Designing a minibinder against the ribonuclease P protein component

The surface this binder covers is a patch of short helices and loops, where positively charged side chains lie among hydrophobic ones. It belongs to the ribonuclease P protein component of a Parachlamydiaceae bacterium, and a 94-residue minibinder meets it with two helices. All structures and binding effects described here are computed estimates that experiments would have to confirm.

Target sequence: MIFSFPKAVRLRSRRDYKRMAKHFSRHEGNFLIIDEKISRLPEIRLGITVTKRFGDAHHRNRLKRIVREAFRLCYADLRKGIDINVRPLVKARLATVLEIQSELKKFFGS

Starting binder sequence: SPEERQVELEAELAAMMKKLQPKIDAYNARLAEEMAAVAARGLGEEETERARQQVKEDLRPMREEAMRGAEEYQRAEEETDRNQAIVDELRAQQ

Predicted starting complex, target first:
């Protein structure tokens, strides 16, 4: 990969670096798939992705609220300096807030 | 073709969700109803916890049925996502 760096090669190489920088540590739980990325901020930040396959906005928003509640309740116990994107599996619709908390603490408990 | 297969897989997921969603909704509604009834009884803390545990036990078969459907859906969704990746790779070659 190390050559003379014409513009075309630089853009492709830069794109390749961006793809590598998108490598996340992935955690697969019973209810959640969670991608983790190191952050410069002194906090843990939460993103939630729920696919439209699951149903209308009401069903998706309800699931997001459960995840947010679990995150809020255990925030103090979680590792900081990371961003996480939580992708709830359909099974999470049957999970309690405490079950979701347990998975968050399993992967990110400090 | 991978594109034709993707159409079929997405249709299967939609059909599975159509059957699964009512089971999930019924369980969640029944759980909420039973837990509200427990709260309305004005029991002490220990009796409240026993009653809540009994509700969970009573609804366990309903939860397990919904959970089995959810697990089947998840496996189908994984296959669908793998096939989508093949479709995406083919489009990138054009």
């Amino acid at each position: 990969m190390i050559f003379s760096f014409p513009k075309a090669v630089r853009l492709r190489s830069r794109r390749d670096y961006k793809r590598m920088a998108k490598h996340f540590s992935r955690h697969e739980g019973n209810f959640l798939i969670i991608d983790e990325k190191i952050s410069r901020l002194p906090e843990i930040r939460l993103g939630i992705t729920v696919t439209k396959r699951f149903g209308d906005a009401h069903h998706r928003n309800r699931l997001k609220r459960i995840v947010r509640e679990a995150f809020r309740l255990c925030y103090a116990d979680l590792r900081k300096g990371i961003d996480i994107n939580v992708r709830p599996l359909v099974k999470a619709r049957l999970a309690t807030v405490l079950e979701i908390q347990s998975e968050l603490k399993k992967f990110f408990g400090s | 073709s991978p594109e034709e297969r993707q159409v079929e897989l997405e249709a299967e997921l939609a059909a599975m969700m159509k059957k699964l969603q009512p089971k999930i909704d019924a369980y969640n509604a029944r759980l909420a109803e039973e837990m509200a009834a427990v709260a309305a009884r004005g029991l002490g803390e220990e009796e409240t916890e026993r009653a809540r545990q009994q509700v969970k036990e009573d609804l366990r078969p309903m939860r397990e049925e919904a959970m089995r459907g959810a697990e089947e859906y998840q496996r189908a969704e994984e296959e669908t996502d793998r096939n989508q990746a093949i479709v995406d790779e083919l489009r990138a070659q054009q």

Each design makes one substitution in the running best, which at first is the starting binder, and is compared with it.

1. What happens when K19P puts a proline into the binder's first helix? Result: predicted binding is essentially unchanged, and the substitution is not kept. Neither Lys19 nor Pro19 holds a steady contact with the target. Proline tends to disturb helices, and binder Met17 and Gln21 do lose their packing against target Phe54 and His59, respectively, but at no evident cost.

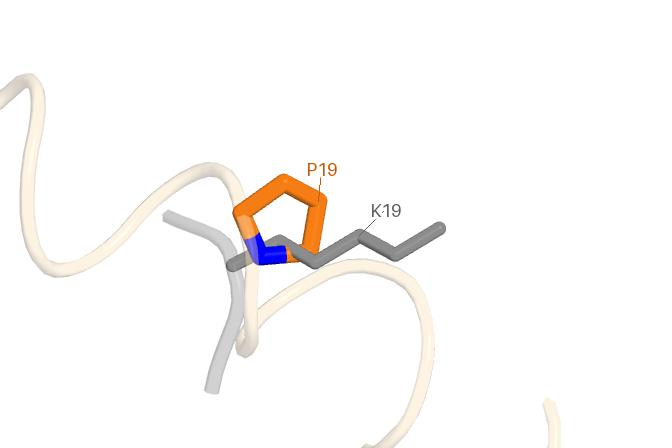
K19P is shown with the old side chain in gray and the new one in orange; target residues, blue in the close-ups, are too distant to be drawn here. In every panel, a dashed line is a polar contact in that particular model; some don't hold up in repeat predictions, and the text doesn't count them.

2. How does L20Y, a larger aromatic residue in the first helix, fare? Result: the design ranks worse and is set aside. Leu20 only grazes target Val90, and Tyr20 finds no lasting partner. Nearby, binder Met17 shifts from target Phe54 to Val90, and binder Gln21 moves its packing from target His59 to Arg93. The bulkier ring may unsettle the helix's fit while adding no contact of its own.

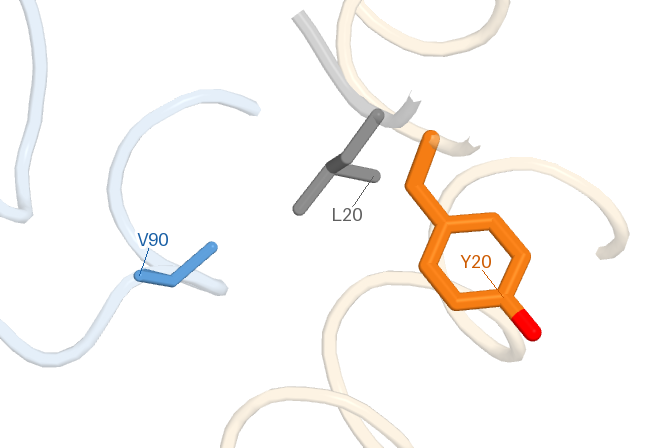
L20Y is shown with target Val90.

3. What does Q74E do by replacing an amide with an acid in the second helix? Result: the ranking holds about level, so Gln74 stays. Gln74 rests against target Leu89. Glu74 keeps that contact, reaches target Lys91, and hydrogen-bonds to the backbone of Val90 and Lys91, while binder Met17 gains packing on Val90. A carboxylate is a natural partner for backbone NH groups, yet these additions bring no clear predicted gain.

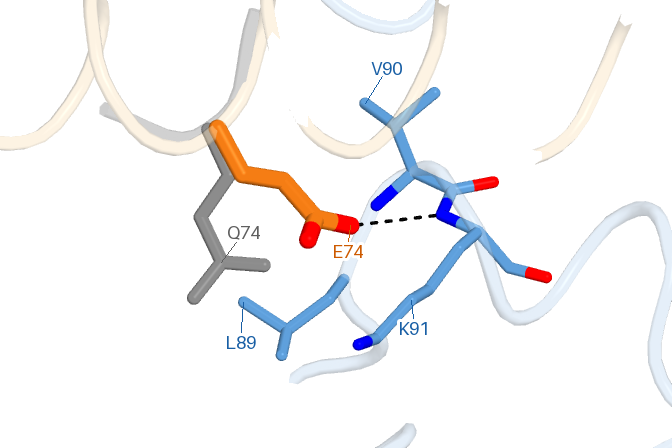
Q74E is shown with target Leu89, Val90 and Lys91.

4. How does the second helix respond to the branched side chain of A70T? Result: the design is predicted to bind about as well, and Ala70 remains. Both alanine and threonine sit against target Val90 and Lys91, so there appears to be room for a little more bulk. Elsewhere, binder Met17 leaves target Phe54, and binder Gln21 loses its hydrogen bond to target Arg93.

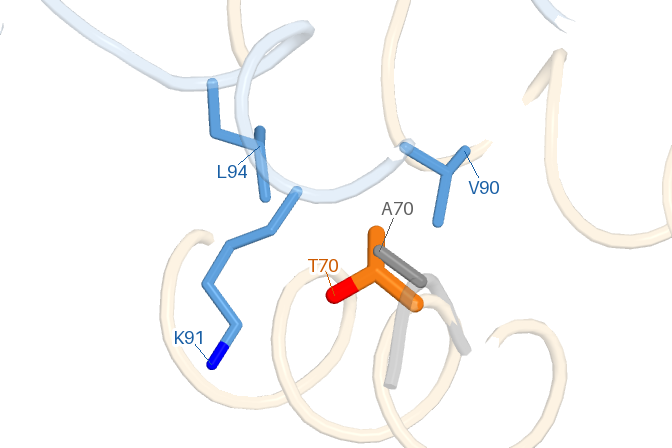
A70T is shown with target Val90, Lys91 and Leu94.

5. What follows from E10R, a charge reversal early in the first helix? Result: predicted binding is weaker, and the running best stands. Glu10 forms a salt bridge with target Arg53, whereas Arg10 makes no steady contact. Binder Leu13 also comes away from Arg53, and the contacts from binder Met17 to target Phe54 and from binder Gln21 to target Arg93 disappear. Losing the acidic partner of Arg53 probably loosens this end of the interface.

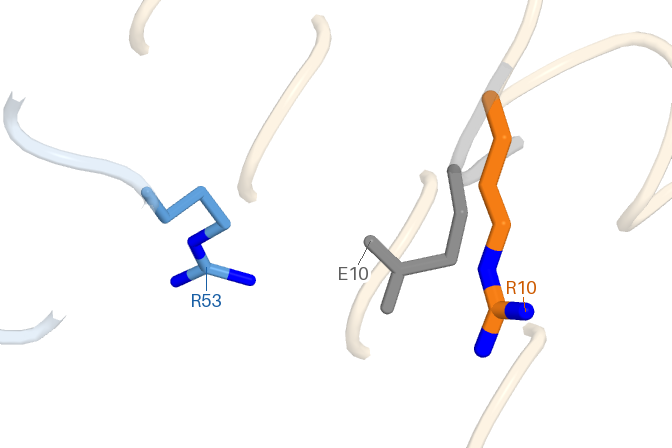
E10R is shown with target Arg53.

6. What is the effect of Q21L, which makes a polar position in the first helix hydrophobic? Result: the design ranks about the same and is not carried forward. Gln21 lies against target His59 and hydrogen-bonds to target Arg93. Leu21 retains only the His59 contact, which suggests that glutamine's hydrogen bond contributes little or that hydrophobic packing makes up for it.

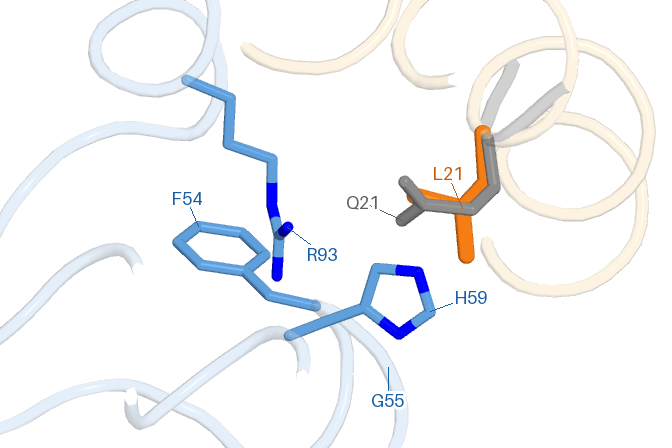
Q21L is shown with target Phe54, Gly55, His59 and Arg93.

7. How does E10Q, which keeps the side chain's size but removes its charge, compare? Result: this design is predicted to bind more weakly, so Glu10 stays. The salt bridge to target Arg53 vanishes, and Gln10 forms nothing stable in its place. Binder Leu13, Met17 and Gln21 lose their packing on target Arg53, Phe54 and His59, respectively. Since neutral and positive replacements both rank worse, the negative charge itself seems to matter.

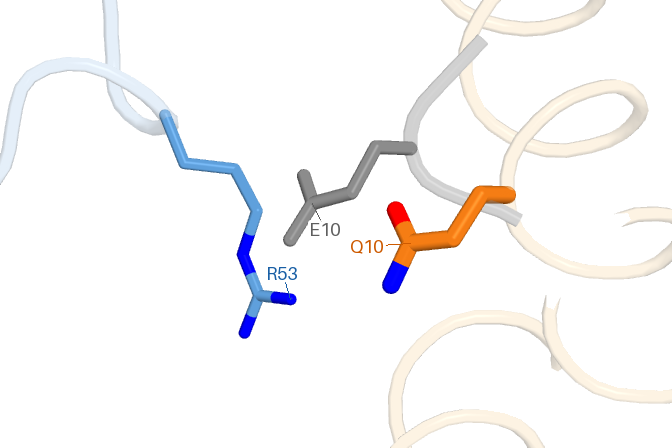
E10Q is shown with target Arg53.

8. What comes of E77W, which places a tryptophan in the second helix? Result: the design ranks far worse and is dropped. Glu77 is another salt-bridge partner of target Arg53. With Trp77, the binder cannot be placed reliably on the target, so its contacts cannot be interpreted. The lost charge, the added bulk or both could be responsible.

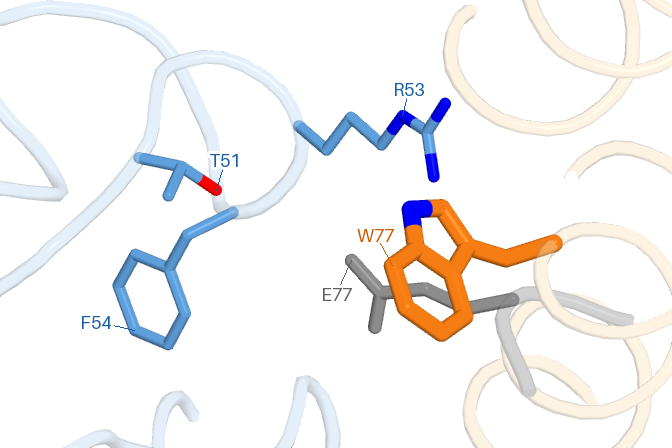
E77W is shown with target Thr51, Arg53 and Phe54.

9. What does Q74D change by putting a shorter, acidic side chain in the second helix? Result: the design is predicted to bind more tightly and becomes the running best. Where Gln74 meets only target Leu89, Asp74 packs against Leu89 and Val90 and hydrogen-bonds to the backbone of Val90 and Lys91. Binder Met17 moves from target Phe54 to Val90, and binder Gln21 eases off target His59. Glutamate reaches the same backbone without a clear gain, so those bonds alone cannot explain the result. Aspartate, being shorter and less flexible, may make them with a better fit.

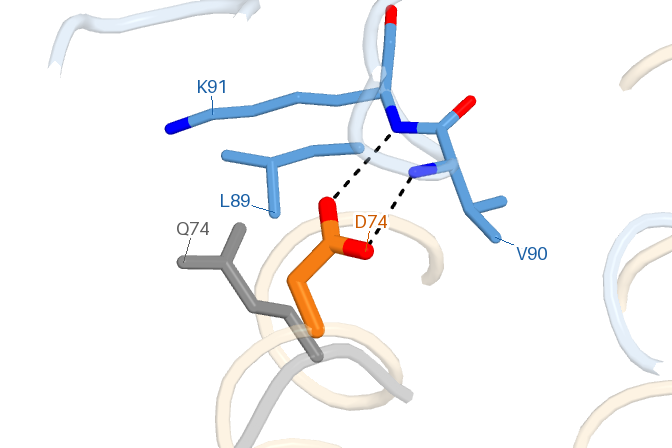
Q74D is shown with target Leu89, Val90 and Lys91.

10. With Asp74 now in place, what does the acid-to-hydrophobic substitution D25L do in the first helix? Result: predicted binding hardly moves, and Asp25 is retained. In the running best, Asp25 hydrogen-bonds to target His59 and forms a salt bridge with target Arg93. Leu25 exchanges these for packing against His59. The trade looks roughly even, perhaps because polar contacts must compete with water.

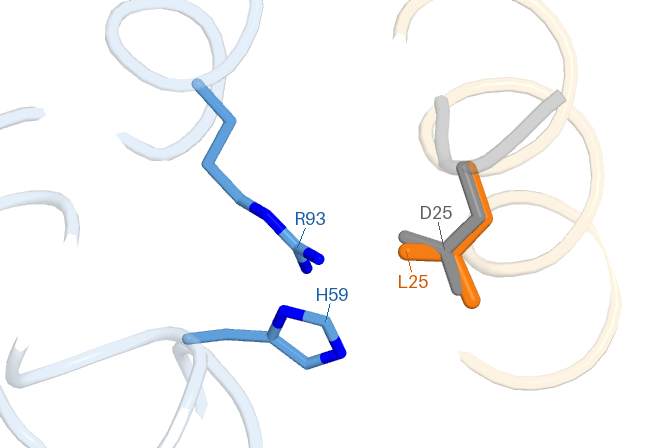
D25L is shown with target His59 and Arg93.

11. How does T80D, an extra acid in the second helix, turn out? Result: it ranks worse, leaving the running best unchanged. Thr80 just brushes target Arg53, while Asp80 forms a salt bridge with it, so the contacts do not explain the decline. Binder Glu10, Glu77 and Asp81 already surround that arginine, and another acid may crowd like charges together. Aspartate is also a poor helix former.

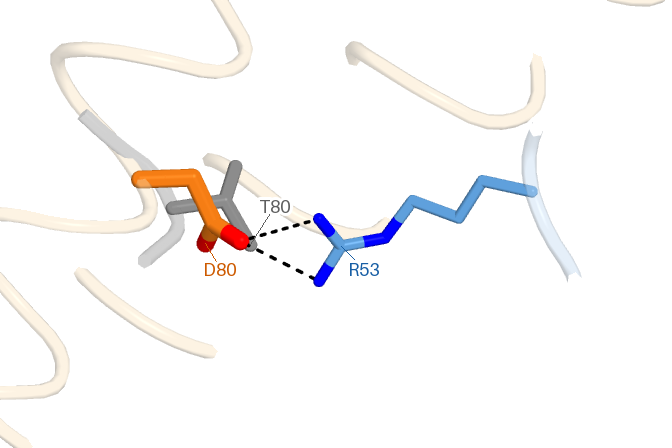
T80D is shown with target Arg53.

12. What happens when Y27F removes a hydroxyl group in the first helix? Result: the two designs rank alike, and Tyr27 stays. Either ring lies against target Leu94. The contact therefore seems to depend on the ring's hydrophobic surface, with little help from the hydroxyl.

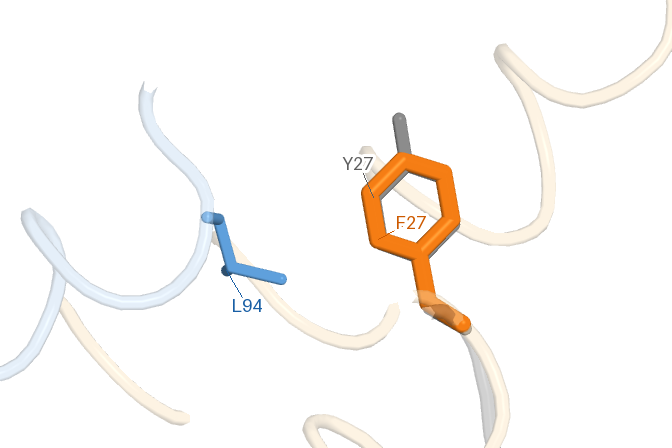
Y27F is shown with target Leu94.

13. Does E71T, a shorter and neutral residue in the second helix, make a difference? Result: predicted binding stays much the same, and the substitution is not adopted. Glu71 runs alongside target Lys91 and forms a salt bridge with it, whereas Thr71 scarcely reaches it. This charge pair appears dispensable, possibly because two long, flexible side chains gain little by holding each other still.

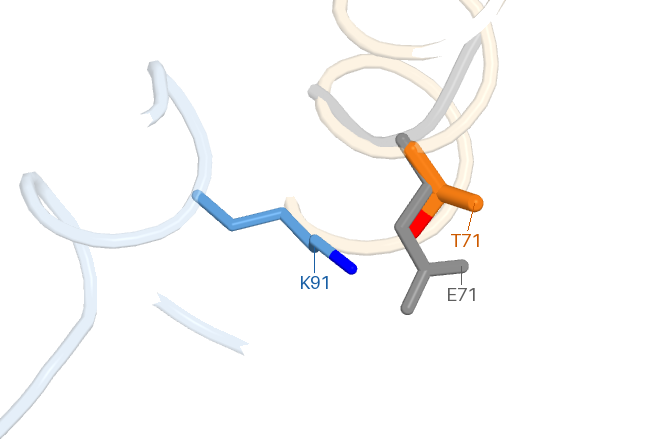
E71T is shown with target Lys91.

14. How does the smaller, more polar ring of Y73H perform in the second helix? Result: there is no clear change in rank, so Tyr73 remains. Tyrosine packs against target Val90, while histidine makes only glancing contact. Binder Met17, Ala70 and Asp74 also meet Val90 in the running best, which may be why a lighter touch here costs so little.

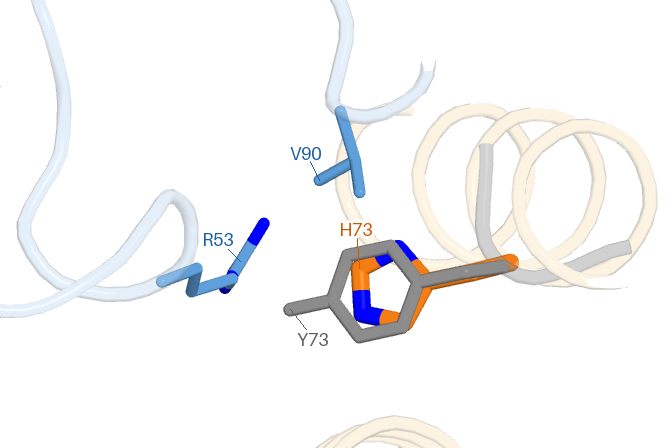
Y73H is shown with target Arg53 and Val90.

15. What does Q21D do by bringing a negative charge to the first helix? Result: the design is predicted to bind about as tightly as the running best, which stays in place. In the Asp74 background, Gln21 is only marginally in contact with target His59 and Arg93. Asp21 forms a salt bridge with Arg93, but binder Asp25 already pairs with that arginine, so more charge may have little to offer.

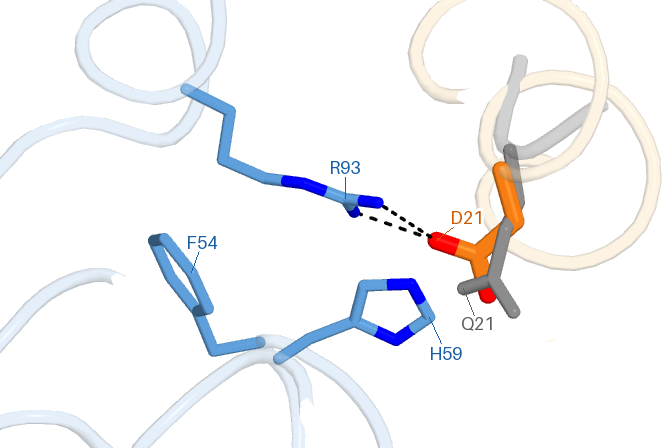
Q21D is shown with target Phe54, His59 and Arg93.

16. What follows when D74W swaps an acid for a large ring in the second helix? Result: predicted binding is far weaker, and Asp74 stays. Trp74 still touches target Leu89, but it loses aspartate's packing on Val90 and the hydrogen bonds to the backbone of Val90 and Lys91. Tryptophan cannot accept such bonds as a carboxylate does. Glutamine also lacks them in the starting binder, however, so the ring's bulk may add to the loss.

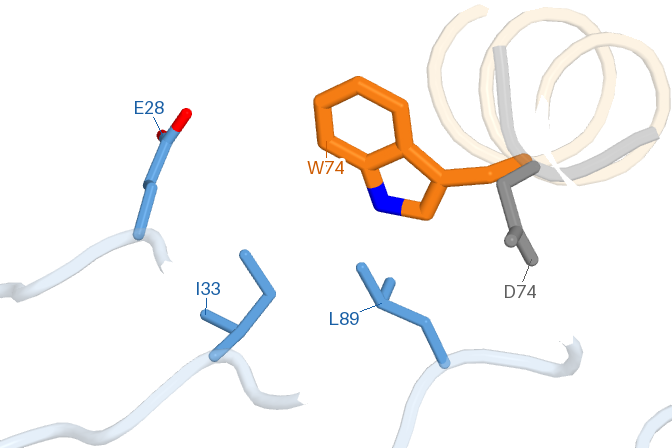
D74W is shown with target Glu28, Ile33 and Leu89, with the old binder laid onto the new pose.

17. How does Q21S, a small hydroxyl-bearing residue in the first helix, compare? Result: predicted binding is stronger, and this design becomes the running best. Gln21 only skims target His59 and Arg93, whereas Ser21 hydrogen-bonds to Arg93, and binder Asp25 gains packing against His59. Aspartate at position 21 also reaches Arg93 with no clear benefit, so that contact is unlikely to be the whole explanation. Serine's small size may let the helix settle more closely on the target.

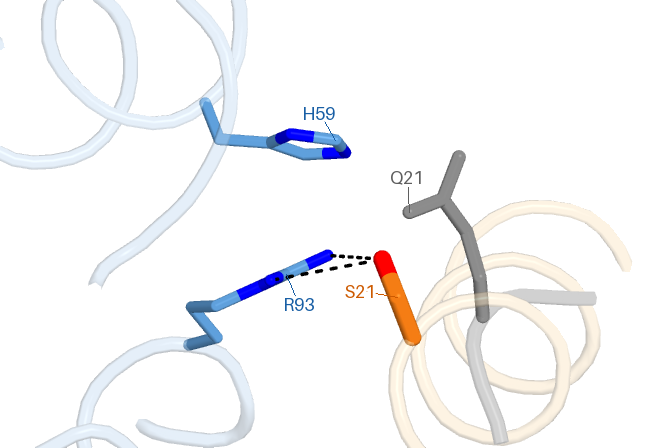
Q21S is shown with target His59 and Arg93.

The best design overall carries Q74D and Q21S. It ranks far better than the starting binder, and its interface is predicted with confidence.

Final binder sequence: SPEERQVELEAELAAMMKKLSPKIDAYNARLAEEMAAVAARGLGEEETERARQQVKEDLRPMREEAMRGAEEYDRAEEETDRNQAIVDELRAQQ

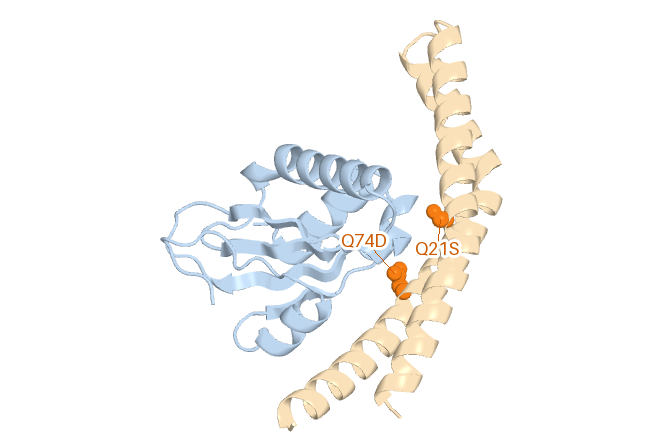
The whole final complex is shown with the target in pale blue, the binder in pale orange, and the side chains that differ from the start as orange spheres.

What does this target want from a binder? The predictions favor acidic partners for target Arg53, supplied by binder Glu10, Glu77 and Asp81, with Leu13 packing alongside. At binder position 74 they favor a short acid that meets the backbone of target Val90 and Lys91. At position 21 they favor serine, small and able to hydrogen-bond to target Arg93.

Between these sites, binder Met17, Ile24, Tyr27, Ala66, Met67, Ala70 and Tyr73 provide largely hydrophobic cover for target Val90, Lys91 and Leu94. Binder Asn28 and Arg63 hydrogen-bond to the backbone of target Arg93 and Leu94, respectively, and Arg63 also pairs with target Glu99. Many of these positions are never varied, so their importance is inferred from the model alone. Binder positions 25, 27, 70, 71 and 73 each tolerate the one alternative tried.

The predictions argue against neutralizing or reversing the charge of binder Glu10, placing tryptophan at 74 or 77, enlarging Leu20 to tyrosine, and adding aspartate at 80. Although this surface is rich in positive charge, a new salt bridge does not by itself strengthen predicted binding, and the length and placement of an acid seem to matter as well as its charge.